User: How does a small protein grip an exposed strand, where backbone groups need hydrogen-bond partners and greasy side chains lie among polar ones? The target is a carboxypeptidase regulatory-like domain-containing protein from Nostocales.

Target: MQVVEGSYTPILIPLQPAYTLAGTLTDSKGNPIAGAKVEAIDNSSKSSVISITNNAGVFYLEQLRQGTYQLKVNTKSVEPNTITIKADANTLQELNLKLP

Starting minibinder: SYIYLEVAEIKIFVDYLDGDRDRVEPEDLGIYYDDFSNDPEDVVDDLIDIVYDYFKDDDDVLSVSVELVIRLYDNNGNLVRVLEYRMRFFFQ

Co-folded model of the target and the binder:
Amino acid sequence: MQVVEGSYTPILIPLQPAYTLAGTLTDSKGNPIAGAKVEAIDNSSKSSVISITNNAGVFYLEQLRQGTYQLKVNTKSVEPNTITIKADANTLQELNLKLP
Amino acid sequence: SYIYLEVAEIKIFVDYLDGDRDRVEPEDLGIYYDDFSNDPEDVVDDLIDIVYDYFKDDDDVLSVSVELVIRLYDNNGNLVRVLEYRMRFFFQ
């Protein structure tokens, strides 16, 4: 009896590095906002990556793939309201967000 | 569109200041898969509230990571969408 290689899937893992968008969330006066939901929503899949800010307003949106994302903070659109990660982008990008 | 939402998977990992990392079962936080609403955004927000409230006063916790998989089905029982959420809570 021969072992079937039907479960052999080519390892066609995306060759792009994982990308991180990191920075701080502040209010209109520049004070950090803690406990806020910073969300990057993949435009194609509608799946998302979420970072809950610490007391310094710091967030890390990690393990992003190349693509276009809608950005939200606590369900509200922010500026910029979208960001595109290209395949040749730096794997760590600073993104600072300010609420009005 | 969809009629039925299934919470298919919740994984919770805790990173401590000393570098330790633990996996925590959802039921240890009082999270049960059948307690969620039929709206993905509400599921996400409810899960965030529970996890945040559980860990926010633990001075030893650096961060918490949560993986959530939601499956959406139509009225014929067909899977129409899989939503994946990766969440990280920073406490320090």

Model: The binder pairs its fourth strand with the target's strand around Ser48, Ile50 and Ile52. Its first helix lies alongside, with Asp45 forming a salt bridge to target Lys37. All structures and effects on binding here come from computation, not experiment.

User: The first step puts alanine in place of binder Arg81, which grazes target Ser45 and Lys46, and leucine in place of Met87, which rests on target Ile50. What happens?

Model: The pair is predicted to weaken binding greatly. Ala81 has no lasting contact, while Leu87 still meets Ile50. Either mutation could be responsible.

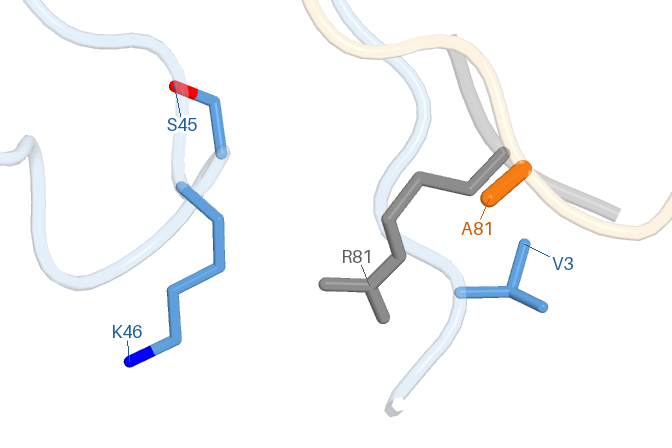
Alanine in place of Arg81 near target Val3, Ser45 and Lys46, with the old side chain gray, the new one orange and target residues blue. Here and below, any dashes link polar atoms that lie close in one sampled model; the text follows the consensus of the predictions, so the two can differ.

User: Binder Arg88 bonds through its backbone to target Ile50 and Ile52 and forms a salt bridge with Glu62. What about histidine in its place?

Model: It scores below the parent sequence, the best design so far. The backbone bonds survive but the salt bridge goes, probably because histidine is shorter and mostly uncharged.

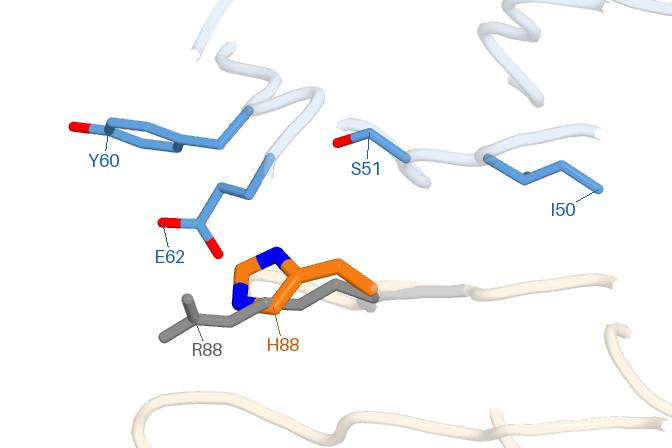
Histidine in place of Arg88, with target Ile50, Ser51, Tyr60 and Glu62.

User: Binder Arg86 pairs with target Ser48 and Ile50, and both leans on Gln63 and bonds to its backbone. Suppose tyrosine takes its place, with histidine in place of Phe91, which brushes target Asn54?

Model: The modelled interface deteriorates sharply. Tyr86 keeps the pairing, lies against target Val49, Glu62 and Gln63, and hydrogen-bonds to Glu62. His91 makes no stable contact, and binder Ile48 leaves target Ile52. New contacts evidently do not guarantee a gain, though the blame cannot be divided.

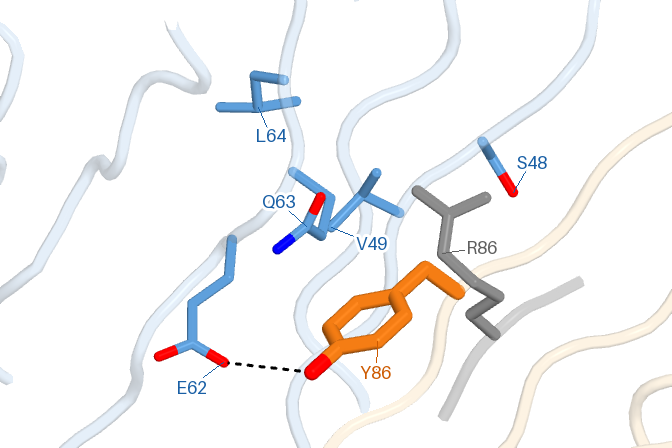
Tyrosine in place of Arg86, with target Ser48, Val49, Glu62, Gln63 and Leu64.

User: And isoleucine in place of binder Val44, which just reaches target Ile50 from the helix, together with leucine in place of Met87, which sits on that same residue?

Model: That brings a large predicted loss, although both new side chains contact Ile50. Leucine at 87 is common to two poor variants, so its shape is suspect, but it is never tested alone.

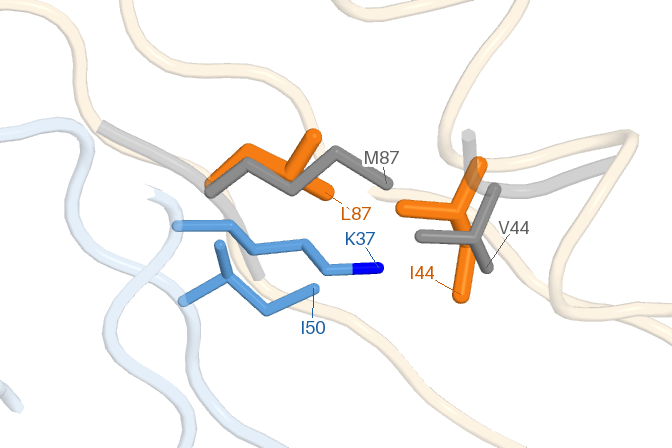
Leucine in place of Met87 and isoleucine in place of Val44, with target Lys37 and Ile50.

User: What does leucine do in place of binder Arg88, the partner of target Glu62?

Model: It is predicted to weaken binding. Strand pairing persists, but the salt bridge disappears and binder Arg86 stops leaning on target Gln63. As with histidine, the missing charge is the likely cause.

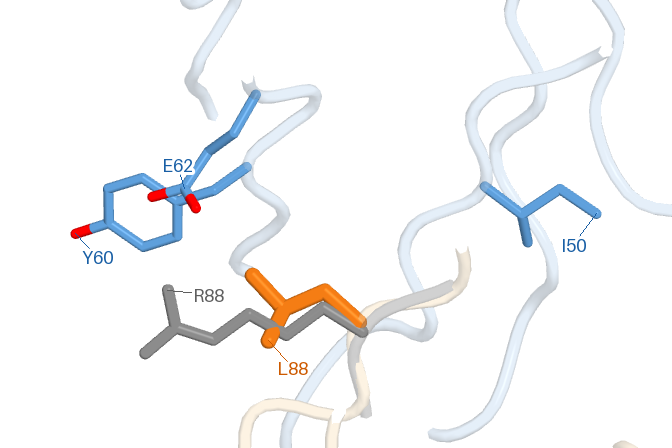
Leucine in place of Arg88, with target Ile50, Tyr60 and Glu62.

User: Binder Phe89, on the pairing strand, lies against target Ile52. How does leucine fare in its place?

Model: It scores far below the parent sequence. Leu89 still touches Ile52, but binder Ile48 loses target Lys37. The broad ring may fill the space between strand, helix and target in a way leucine cannot.

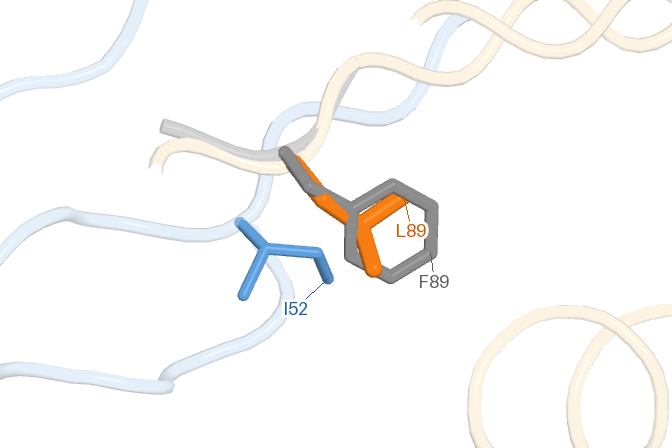
Leucine in place of Phe89, with target Ile52.

User: And arginine in place of that same Phe89, over target Ile52?

Model: Again the predicted loss is large. The variant cannot be placed reliably on the target, so its contacts are unknown. A charge plausibly suits this greasy spot poorly.

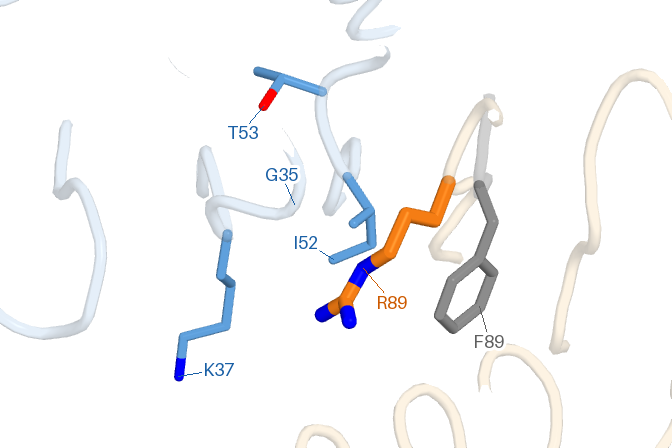
Arginine in place of Phe89, laid onto the parent sequence's pose, with target Gly35, Lys37, Ile52 and Thr53.

User: On the binder's helix, Tyr52 covers target Gly35 and Ile52. What about phenylalanine in its place?

Model: The modelled interface deteriorates. Phe52 holds no consistent contact with the target. The hydroxyl may help seat the ring, though no hydrogen bond to the target shows why.

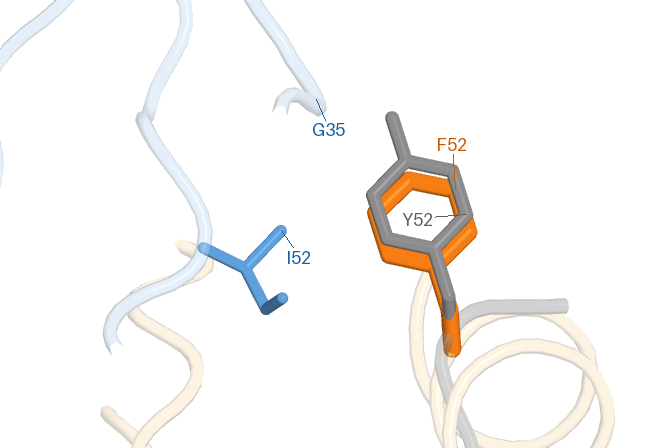
Phenylalanine in place of binder Tyr52, with target Gly35 and Ile52.

User: Take glycine in place of binder Arg81, which skims target Ser45 and Lys46, and proline in place of Glu84, whose backbone bonds to target Ser47 and Ser48. What follows?

Model: Together they are predicted to weaken binding severely. Gly81 keeps no contact, Pro84 only grazes Ser48, and binder Leu83 comes off target Lys46. Proline lacks an amide hydrogen and may unzip this end of the pairing, although glycine could contribute.

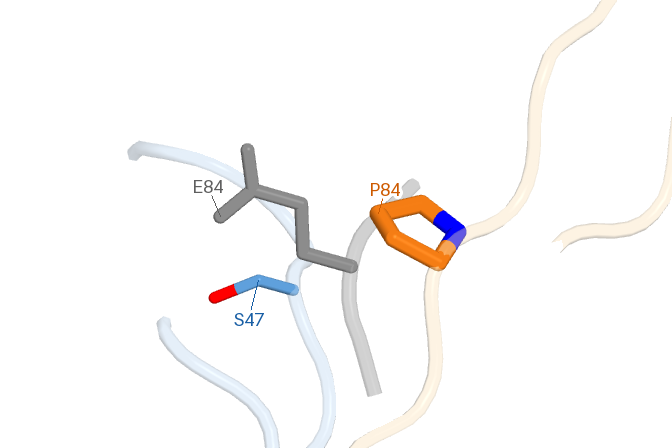
Proline in place of Glu84, with target Ser47.

User: What about proline in place of binder Arg86, which pairs with target Ser48 and Ile50 and contacts Gln63?

Model: It scores about level with the parent sequence. Pro86 gives up Ser48 and Gln63, keeps the backbone bond to Ile50 and settles against target Val49. That packing may offset the losses, and arginine appears dispensable here.

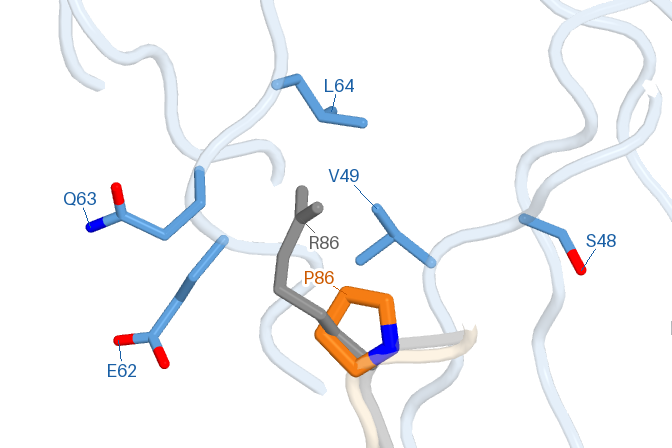
Proline in place of Arg86, with target Ser48, Val49, Glu62, Gln63 and Leu64.

User: Now consider lysine in place of binder Arg86, beside target Gln63, and isoleucine in place of Met87, on target Ile50.

Model: This is predicted to strengthen binding, and the variant becomes the parent sequence. Lys86 keeps the pairing with target Ser48 and Ile50 without the bond to Gln63, and Ile87 rests on Ile50. Isoleucine's branching near the backbone favors strands and may steady this one, but neither mutation can be credited alone.

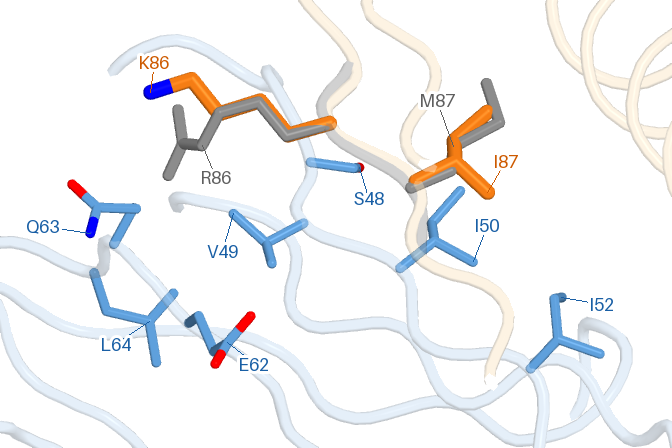
Lysine in place of Arg86 and isoleucine in place of Met87, with target Ser48, Val49, Ile50, Ile52, Glu62, Gln63 and Leu64.

User: How about lysine in place of binder Arg88, with its backbone pairing and salt bridge to target Glu62?

Model: Predicted binding is essentially unchanged, so arginine stays. Lysine preserves both pairing and salt bridge. Set beside histidine and leucine, this suggests that a long, positive side chain is what matters.

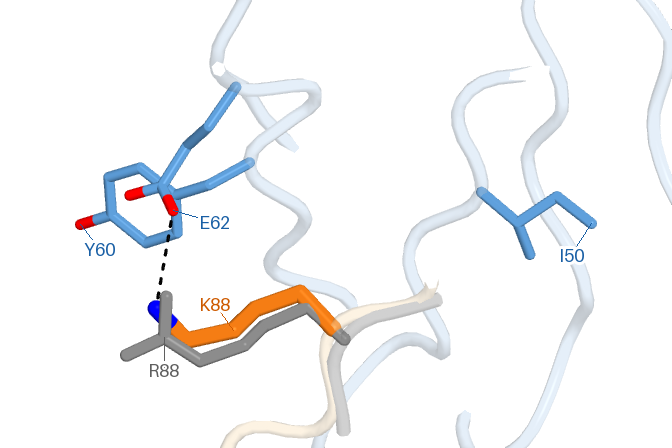
Lysine in place of Arg88, with target Ile50, Tyr60 and Glu62.

User: Just beyond the strand, binder Phe90 leans on target Tyr60. What does proline do in its place?

Model: The modelled interface improves, and this mutation joins the parent sequence. Pro90 still meets Tyr60, and its backbone hydrogen-bonds to target Asn54. Binder Arg88 gains a backbone bond to target Ser51 and contact with Tyr60. The small, rigid ring may fix the strand's exit while leaving Arg88 room.

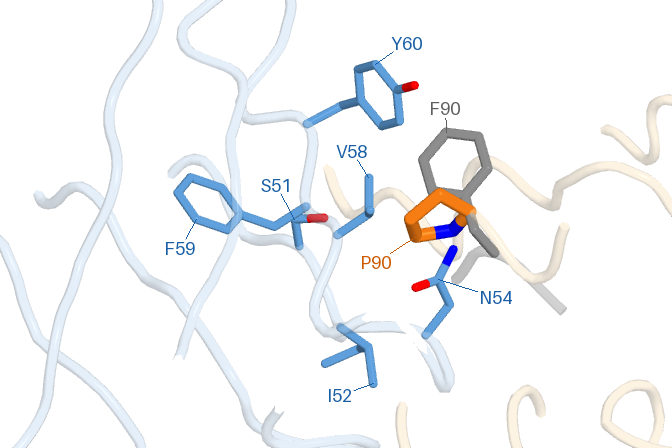
Proline in place of Phe90, with target Ser51, Ile52, Asn54, Val58, Phe59 and Tyr60.

User: And lysine in place of binder Phe89, which still sits on target Ile52?

Model: The result is a steep predicted loss. Lys89 touches Ile52 and bonds to the backbone of target Thr53, and binder Gln92 takes up a bond to target Asn54. However, Pro90 loses its own bond there, and the helix's Ile48 and Tyr52 lose target Lys37 and Ile52 respectively. As with leucine, the ring seems necessary to support the neighboring packing.

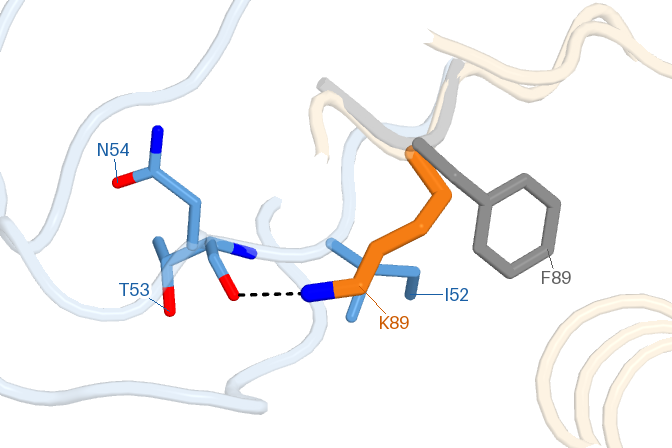
Lysine in place of Phe89, with target Ile52, Thr53 and Asn54.

User: Binder Arg81 now bonds to the backbone of target Ser45, and Gln92 brushes target Asn54. What about asparagine in place of Arg81 and leucine in place of Gln92?

Model: The modelled interface holds about steady, and neither is kept. Asn81 merely grazes Ser45, and Leu92 likewise Asn54. These outer positions seem to contribute little, unless their effects cancel.

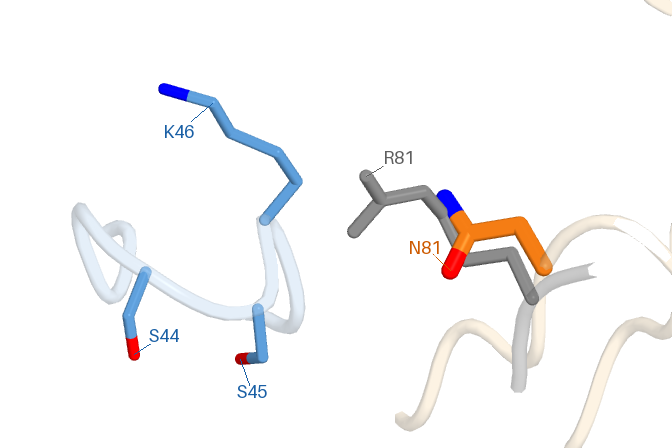
Asparagine in place of Arg81, with target Ser44, Ser45 and Lys46.

User: What of valine in place of binder Ile48, which contacts target Lys37 and Ile52 from the helix?

Model: There is no clear predicted change, so isoleucine remains. Val48 keeps Ile52 but loses Lys37, and binder Arg88 slips off target Tyr60. Those lost contacts appear minor, so the lost Lys37 contact alone probably does not explain the results at position 89.

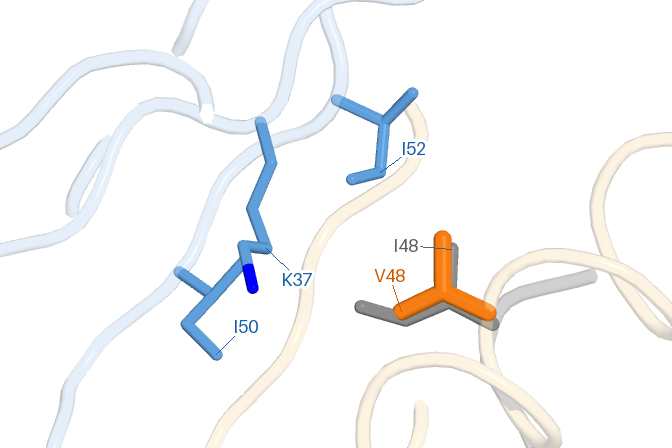
Valine in place of binder Ile48, with target Lys37, Ile50 and Ile52.

User: Which design is best overall?

Model: The one carrying Lys86, Ile87 and Pro90. It scores far above the start, with a confidently modelled interface.

Final minibinder: SYIYLEVAEIKIFVDYLDGDRDRVEPEDLGIYYDDFSNDPEDVVDDLIDIVYDYFKDDDDVLSVSVELVIRLYDNNGNLVRVLEYKIRFPFQ

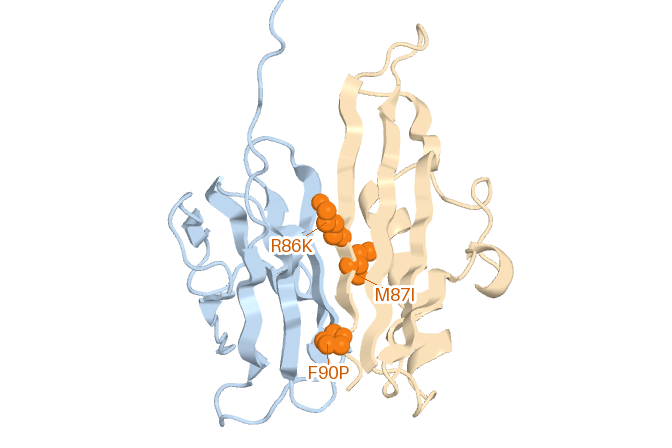
The final complex, with the target pale blue, the binder pale orange and side chains that differ from the start as orange spheres.

User: So what does this target want from a binder?

Model: The predictions favor a strand whose backbone pairs with target Ser48, Ile50 and Ile52 through binder positions 84, 86 and 88. Beside it they favor a hydrophobic cover: phenylalanine at 89 and tyrosine at 52 over target Ile52, with isoleucine or valine at 48. Isoleucine at 87, over target Ile50, does well in combination with lysine at 86. Position 88 calls for arginine or lysine to reach target Glu62, and proline suits position 90, beside target Asn54 and Tyr60.

The predictions disfavor leucine or a positive charge at 89, losing the charge at 88, and removing the hydroxyl at 52. Leucine at 87, proline at 84 and tyrosine at 86 also warrant caution, though each appears only alongside another mutation.